# Reading a minibinder interface on an invasion protein B-like target

A glutamine sits on a strand of this invasion protein B-like protein from Gammaproteobacteria, offering an amide that can both donate and accept hydrogen bonds beside a nonpolar patch of proline and phenylalanine. A 75-residue helical minibinder is modelled across this site.

Target sequence: MTNVFRFSTVALVVAMFMGQAAPALAQSNGSNGADDVKITHYNDWEVRCPKSGPAQDDCEMTQLINGPDGNKPIMRVVMGYPPQIDTAAMIFILPLGTRLAPGVQLSIDGDQPRRFPFQICLEQGCRADFPIENDLLAKMKRGTKANVTIVGPKGDQIDLAISLSGFTDANSAIAK

Starting binder: SNLMYEFFSKERFEAIIEKLKKIKEKYLEVKKTNPEEAEELRELGKLKAEFFGKYYAKGDEKLQKMIKELEEVLA

This is the structural model for those sequences.
């Protein structure tokens, strides 16, 4: 008779504050504040700081990098400070179809390259996520360009350049 | 939302271990019959083992064990 396991089917009633104009979202009527971010530019870097919600004041810095023809973005770069570690971390988001086995190559101003694996491919792209060690951070602070090399779907090498203009100031704005 | 919260999650560690296991199994399956695929898996496996060994495996005995098993197979 009682085969009820441990499922609580809870119909949740969300008691929310009013006063914001935004319609229906995960928090329903209330506030659009969870979607709002403060945006500050440091030359080629954009710092984004959520104004409310669980990630409030957890800032990230980002660039959108165009492909070789200059008018189509192919890489997003995101840097921030994950709560689980005591260093910064960087994320490259690259197109579906990028060859995975070679990984991503990174050098600062033509220095000795480092390689990082792709970790996951989602609908939005393939991600290569890595912590930023102190010596790499120092090189980025004093560098001009971070050079990224991937292997495209045709087996071709694709070279991308991340500007480090404004990197130090952007990092100072987001560092804990 | 904030992509940095996804680092070092329990789900991330489980996914890493499973991917390394699949690379090992696929490499052993194809190493004699498809040399090109085997070399790609070996390259991928070595890169992942080195990276996750350096940044993720500290304090995780399951991941350490999986990395060691993979390195031995790819040697």
């Amino acid at each position: 008779m009682t085969n009820v396991f441990r499922f609580s089917t809870v119909a949740l009633v969300v008691a929310m504050f009013m006063g914001q104009a935004a319609p229906a979202l995960a928090q329903s009527n209330g506030s659009n504040g969870a979607d709002d971010v403060k945006i500050t530019h440091y030359n080629d870097w954009e710092v984004r700081c959520p104004k409310s919600g669980p990630a409030q004041d957890d800032c990230e810095m980002t660039q959108l990098i165009n492909g070789p023809d200059g008018n189509k973005p192919i890489m997003r770069v995101v840097m921030g400070y994950p709560p689980q570690i005591d260093t910064a971390a960087m994320i490259f988001i690259l197109p579906l179809g990028t060859r995975l086995a070679p990984g991503v190559q990174l050098s600062i101003d033509g220095d000795q390259p480092r390689r990082f694996p792709f970790q996951i491919c989602l609908e939005q792209g393939c991600r290569a996520d890595f912590p930023i060690e102190n010596d790499l951070l120092a090189k980025m602070k004093r560098g001009t360009k971070a050079n990224v090399t991937i292997v495209g779907p045709k087996g071709d090498q694709i070279d991308l350049a991340i500007s480090l203009s404004g990197f130090t100031d952007a990092n100072s704005a987001i560092a804990k | 939302s904030n992509l940095m919260y996804e680092f070092f999650s329990k789900e991330r560690f489980e996914a890493i271990i499973e991917k390394l296991k699949k690379i090992k199994e696929k490499y052993l399956e194809v190493k004699k019959t498809n040399p090109e695929e085997a070399e790609e898996l070996r390259e991928l496996g070595k890169l992942k083992a080195e990276f996750f060994g350096k940044y993720y495996a500290k304090g995780d005995e399951k991941l350490q064990k999986m990395i060691k098993e993979l390195e031995e197979v790819l040697a």

All structures and changes in binding here are computed, not measured. Each variant edits the running best, initially the starting binder.

## 1. Positions 48, 51 and 52

In the binder's third helix, this variant changes lysine 48 to valine, phenylalanine 51 to valine and phenylalanine 52 to histidine. Lys48 touches target Pro117 and hydrogen-bonds to the Phe118 backbone, Phe51 covers target Phe116, Pro117 and Phe130, and Phe52 meets that glutamine, target Gln119.

Under these edits, interaction with the target is predicted to be strongly disfavoured. The binder shifts, and although His52 still meets target Gln119, both valines reach only Pro117. Poorer coverage of the nonpolar patch probably contributes.

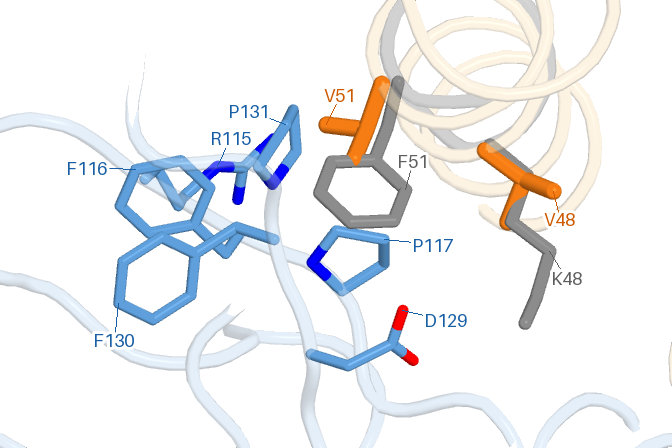
Phenylalanine 51 to valine and lysine 48 to valine near target Phe116, Pro117 and Phe130, with the old binder overlaid on the new pose (old side chains gray, new orange, target residues blue). The close-ups each come from a single predicted structure, whose polar contacts are dashed; a bond that most other predictions lack is treated as absent in the text.

## 2. Positions 5, 12 and 37

Next come tyrosine 5 to phenylalanine, arginine 12 to threonine and glutamate 37 to aspartate. Tyr5 hydrogen-bonds to target Asp58, Arg12 bonds to target Gln119 and pairs with Asp129, and Glu37 has no steady partner.

Introducing these edits sharply lowers predicted affinity. The binder cannot be placed reliably, so the missing Arg12 salt bridge is only a suspect.

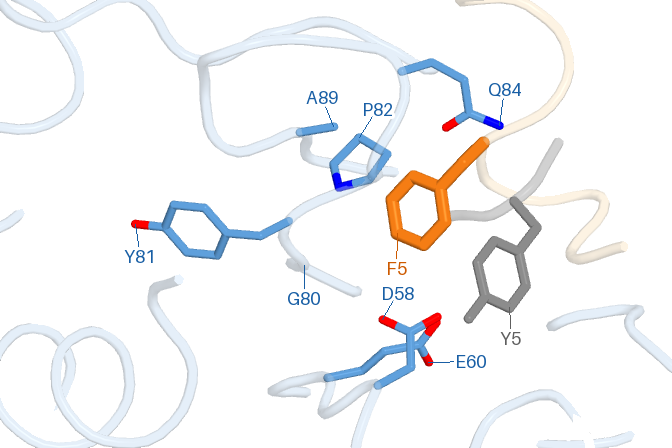
Tyrosine 5 to phenylalanine, with target Asp58, Glu60 and Pro82.

## 3. Positions 3, 27 and 51

The edits are leucine 3 to phenylalanine, tyrosine 27 to phenylalanine and phenylalanine 51 to tyrosine. Leu3 rests against target Val78 and Ile91, Tyr27 makes no lasting contact, and Phe51 covers the nonpolar patch.

The computed verdict on binding is much worse. No dependable arrangement emerges, leaving no contacts to explain why.

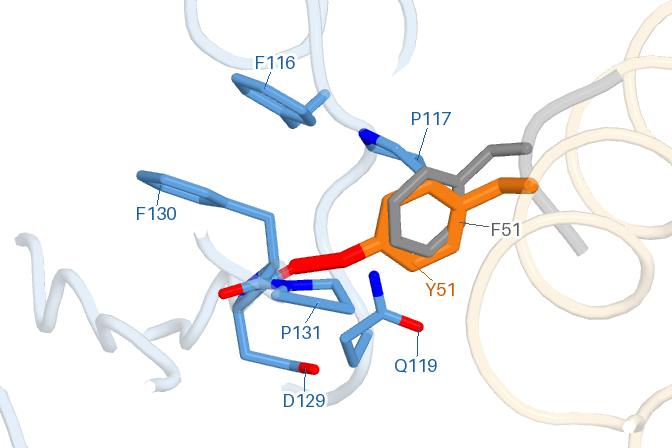
Phenylalanine 51 to tyrosine, with target Phe116, Pro117 and Phe130.

## 4. Positions 7, 44 and 52

This variant takes phenylalanine 7 to leucine, leucine 44 to phenylalanine and phenylalanine 52 to glutamine. Phe7, in the first helix, lies against target Pro82, Ala89, Ile91, Asp129 and Phe130. Leu44 touches target Ala101, and Phe52 target Gln119.

Taken together, the edits appear to favour binding strongly in the model, and this becomes the running best. Leu7 retains target Ile91 and Asp129, Phe44 spans target Leu100 and Ala101, and Gln52 hydrogen-bonds to target Gln119. Binder Tyr56 also gains a bond to the target's Asp129 backbone. Pairing amide with amide and widening a nonpolar contact may both help, but their shares cannot be separated.

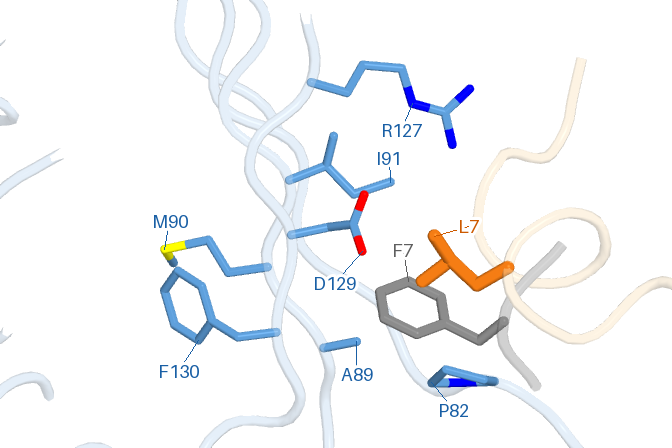
Phenylalanine 7 to leucine, with target Pro82, Ile91 and Asp129.

## 5. Positions 8, 47 and 56

Here we have phenylalanine 8 to leucine, leucine 47 to phenylalanine and tyrosine 56 to asparagine. Phe8 sits on target Pro82, Gln84 and Ile85, Leu47 touches target Arg115 and Pro117, and Tyr56 hydrogen-bonds to target Asp129 and Phe130.

Under these edits, expected affinity moves steeply downward. The binder's placement is uncertain, though the shorter side chains at 8 and 56 might fail to reach their former partners.

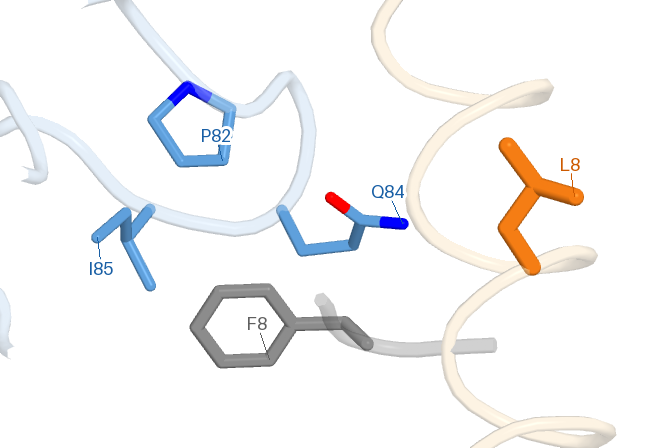
Phenylalanine 8 to leucine, overlaid on the earlier pose beside target Pro82, Gln84 and Ile85.

## 6. Positions 5, 7 and 8

The first helix receives tyrosine 5 to phenylalanine, leucine 7 to glutamate and phenylalanine 8 to glutamine. Tyr5 contacts target Asp58 and Pro83, Leu7 target Ile91 and Asp129, and Phe8 the target loop around Gln84.

Interaction is predicted to be heavily disfavoured, with no trustworthy docking. Plausibly, a carboxylate near target Asp129 is repelled, while the polar replacements sacrifice hydrophobic packing.

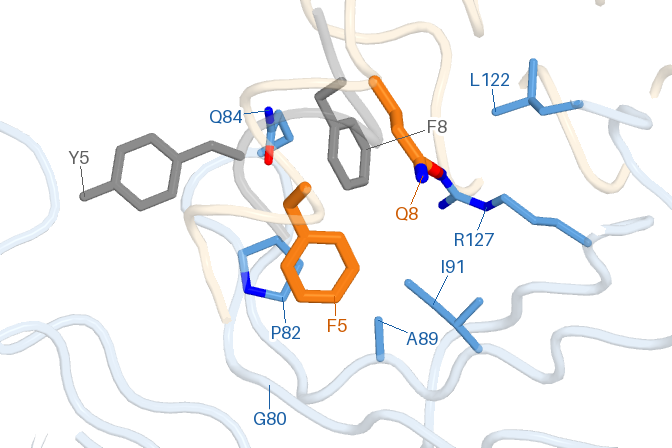
Tyrosine 5 to phenylalanine and phenylalanine 8 to glutamine, with target Pro82, Gln84 and Ile91.

## 7. Positions 5, 47 and 51

The edits are tyrosine 5 to histidine, leucine 47 to isoleucine and phenylalanine 51 to asparagine. Tyr5 bonds to target Asp58, while Leu47 and Phe51 together cover target Arg115 through Pro117.

Introducing them greatly reduces modelled affinity. His5 keeps the bond, but Ile47 only grazes target Arg115, and Asn51 leaves the patch to bond with target Gln119. That bond seems poor compensation for the lost packing.

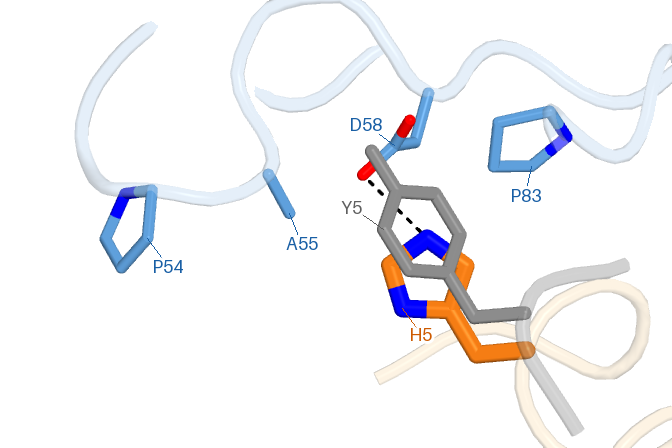
Tyrosine 5 to histidine, with target Ala55, Asp58 and Pro83.

## 8. Positions 4, 12 and 54

This variant changes methionine 4 to phenylalanine, arginine 12 to lysine and lysine 54 to tyrosine. Met4 nestles among target Val78 through Pro82, Ala89 and Ile91. Arg12 and Lys54 form salt bridges with target Asp129 and Glu133, respectively.

Predicted binding comes out far worse. Without a credible complex, one can only guess that a rigid ring fits poorly where flexible methionine lies.

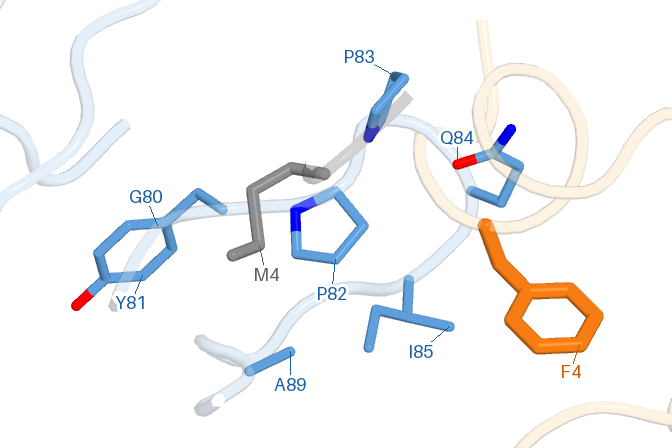
Methionine 4 to phenylalanine, overlaid on the earlier pose beside target Gly80, Pro82 and Ala89.

## 9. Positions 16, 48 and 56

Next are isoleucine 16 to leucine, lysine 48 to arginine and tyrosine 56 to proline. Ile16 touches target Gln119 and Ile120. Lys48 bonds to the target backbone at Phe118 and Gln119, as Tyr56 does at Asp129 and Phe130.

Together, these edits appear to disfavour binding in the model. Leu16 still meets target Gln119 and Arg48 preserves the backbone bonds, but Pro56 loses the tyrosine's bonds, and the salt bridge to target Glu133 disappears. Proline, which donates no hydrogen bond and can distort a helix, is the likeliest cause.

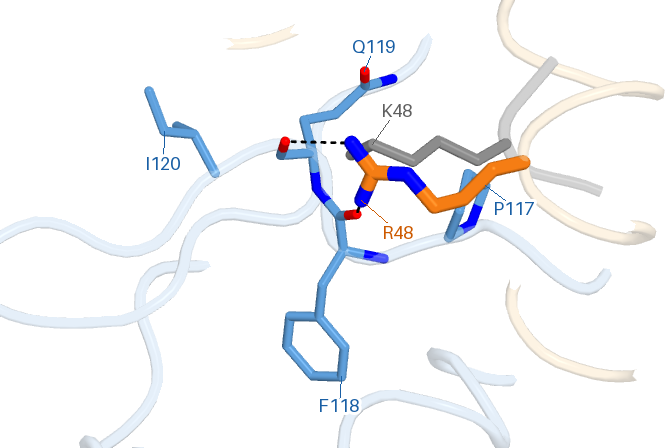
Lysine 48 to arginine, with target Phe118 and Gln119.

## 10. Positions 47, 51 and 54

The third helix receives leucine 47 to isoleucine, phenylalanine 51 to tyrosine and lysine 54 to arginine. Leu47 and Phe51 flank target Pro117, and Lys54 pairs with target Glu133.

Under this combination, computed affinity drops a long way. Tyr51 covers the patch and bonds to the target's Asp129 backbone, and Arg54 keeps the salt bridge. However, Ile47 scarcely reaches target Arg115, and binder Asn2 and Leu3 lose bonds to target Asp58 and Glu60. These losses may outweigh the local gain.

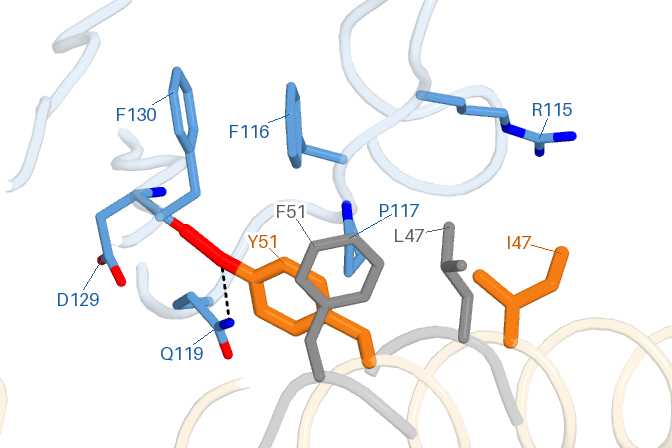
Phenylalanine 51 to tyrosine and leucine 47 to isoleucine, with target Arg115, Pro117 and Asp129.

## 11. Positions 1, 16 and 48

The edits are serine 1 to arginine, isoleucine 16 to lysine and lysine 48 to glutamate. Ser1 has no steady partner, Ile16 touches target Gln119 and Ile120, and Lys48 bonds to the target backbone at Phe118 and Gln119.

Interaction is predicted to be favoured, making this the running best. Arg1 brushes target Pro54, Lys16 has no lasting contact, and Glu48 hydrogen-bonds to target Gln119. The binder shifts, and its Tyr5 and Phe8 gain backbone bonds to target Gln84 as Tyr5 releases target Asp58. The benefit may come from this reseating more than from any single side chain.

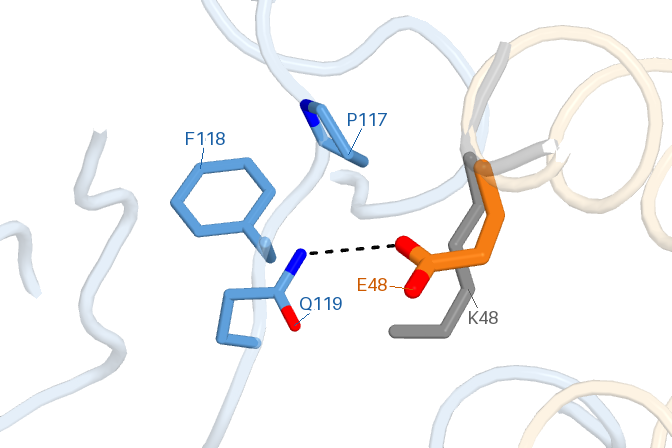
Lysine 48 to glutamate near target Pro117, Phe118 and Gln119, with the old binder overlaid on the new pose.

## 12. Positions 19, 43 and 54

This variant takes lysine 19 to glutamate, glutamate 43 to aspartate and lysine 54 to phenylalanine. Lys19, in the second helix, touches target Phe17 and bonds to Gln119 and the Phe118 backbone. Glu43 pairs with target Arg115, and Lys54 with target Glu133.

Introducing these edits cuts predicted affinity severely. Glu19 and Phe54 make only glancing contacts, and Asp43 holds none. Charge and reach both seem to matter at these polar sites.

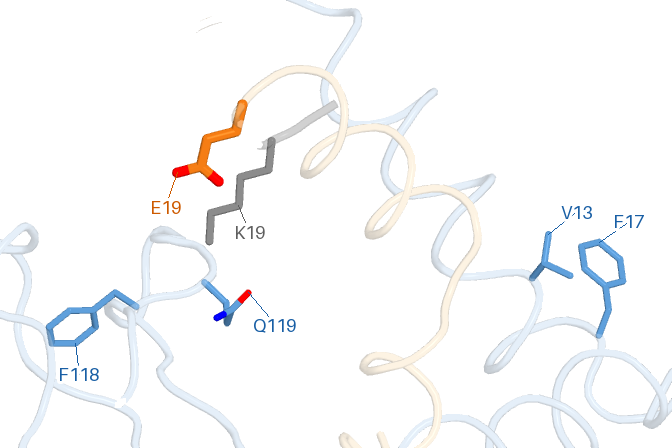
Lysine 19 to glutamate, with target Phe17, Phe118 and Gln119.

## 13. Positions 19, 51 and 54

Here we have lysine 19 to arginine, phenylalanine 51 to leucine and lysine 54 to alanine. Lys19 bonds to target Phe118 and Gln119, Phe51 covers the nonpolar patch, and Lys54 pairs with target Glu133.

The verdict on modelled binding is much worse, and no reliable pose results. Removing both an aromatic ring and a salt bridge is a reasonable but unconfirmed explanation.

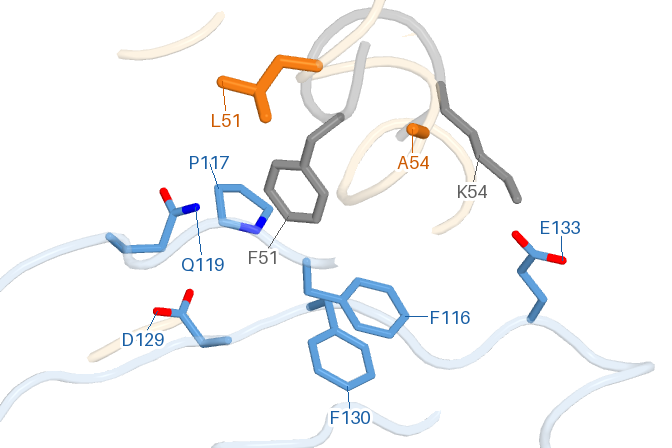
Phenylalanine 51 to leucine and lysine 54 to alanine, with target Phe116, Phe130 and Glu133.

## 14. Positions 4, 12 and 43

The edits are methionine 4 to asparagine, arginine 12 to threonine and glutamate 43 to phenylalanine. Met4 lies among target Val78, Ala89, Ile91 and their neighbours, while Arg12 and Glu43 pair with target Asp129 and Arg115.

As a set, they appear to disfavour predicted binding strongly. Asn4 only skims the target and Thr12 loses contact, while Phe43 lies against target Ala101, Pro102 and Arg115. Its ring probably cannot make up for the methionine packing and the salt bridges.

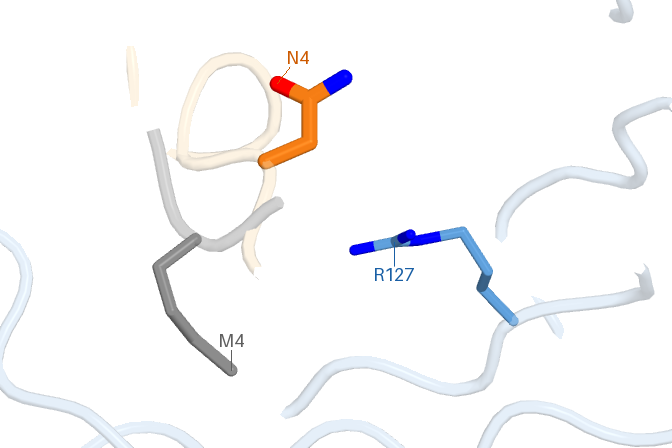
Methionine 4 to asparagine near target Arg127, with the old binder overlaid on the new pose.

## 15. Positions 44, 47 and 48

This variant changes phenylalanine 44 to leucine, leucine 47 to arginine and glutamate 48 to aspartate. Phe44 touches target Val10, Val14 and Ala101, Leu47 covers target Arg115 through Pro117, and Glu48 bonds to target Gln119.

Under these edits, expected affinity hardly moves, and the running best stands. In a shifted pose, Leu44 and Asp48 make only faint contact, while Arg47 bonds to the target's Ala101 backbone despite the like charge of target Arg115 nearby. New bonds from binder Lys16 and Gln52 to target Gln119 may offset the losses.

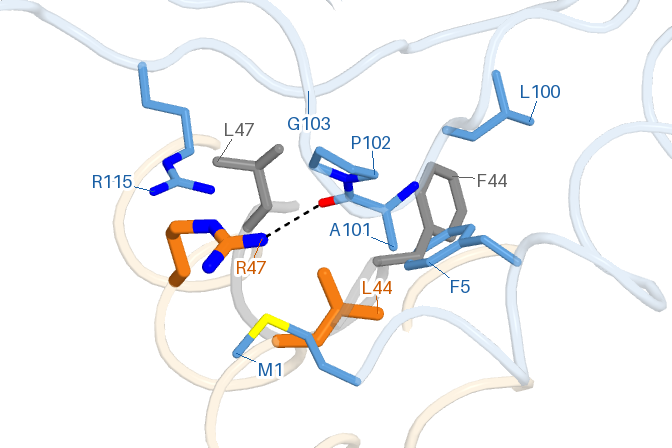
Leucine 47 to arginine and phenylalanine 44 to leucine, with target Leu100, Ala101 and Arg115.

## The resulting design and what the target wants

The overall best is variant 11, with a confidently modelled interface and far better predicted binding than the start. It carries Leu7, Phe44 and Gln52 from variant 4, plus Arg1, Lys16 and Glu48.

Final binder: RNLMYELFSKERFEAKIEKLKKIKEKYLEVKKTNPEEAEELREFGKLEAEFQGKYYAKGDEKLQKMIKELEEVLA

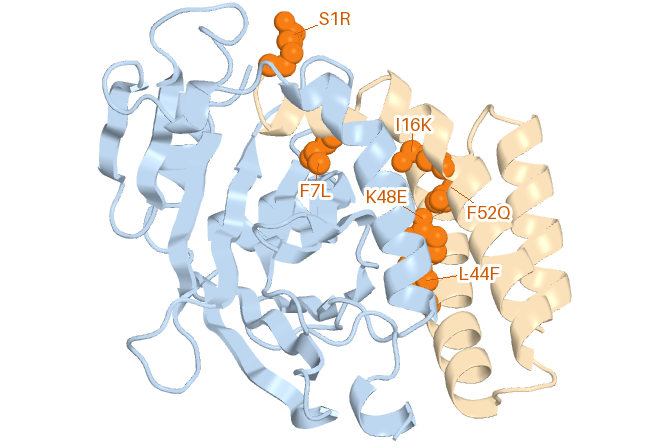
The final complex, with the target pale blue, the binder pale orange and side chains that differ from the start as orange spheres.

Because every edit comes in company, preferences at single positions are inferences. The predictions favour hydrophobic anchors on the binder's first and third helices. In the first, Leu3, flexible Met4 and Leu7 cover the surface around target Ile91, with aromatic Phe8 on the target's Gln84 loop. In the third, Phe51 covers target Phe116, Pro117 and Phe130, and every variant replacing it fares far worse. Binder Phe44 and Leu47 extend this face, although leucine and arginine there are tolerated alongside Asp48.

Around these anchors, the predictions favour long, complementary side chains: binder Arg12, Glu43 and Lys54 opposite target Asp129, Arg115 and Glu133, and polar residues at binder positions 19, 48 and 52 around target Gln119. Binder Glu36, Glu37 and Glu40 also pair with target Arg6, though no variant tests those bridges directly. The predictions argue against polar or aromatic replacements for binder Met4, isoleucine at 47, proline or asparagine at 56, and shortening the side chains that reach the target's charges.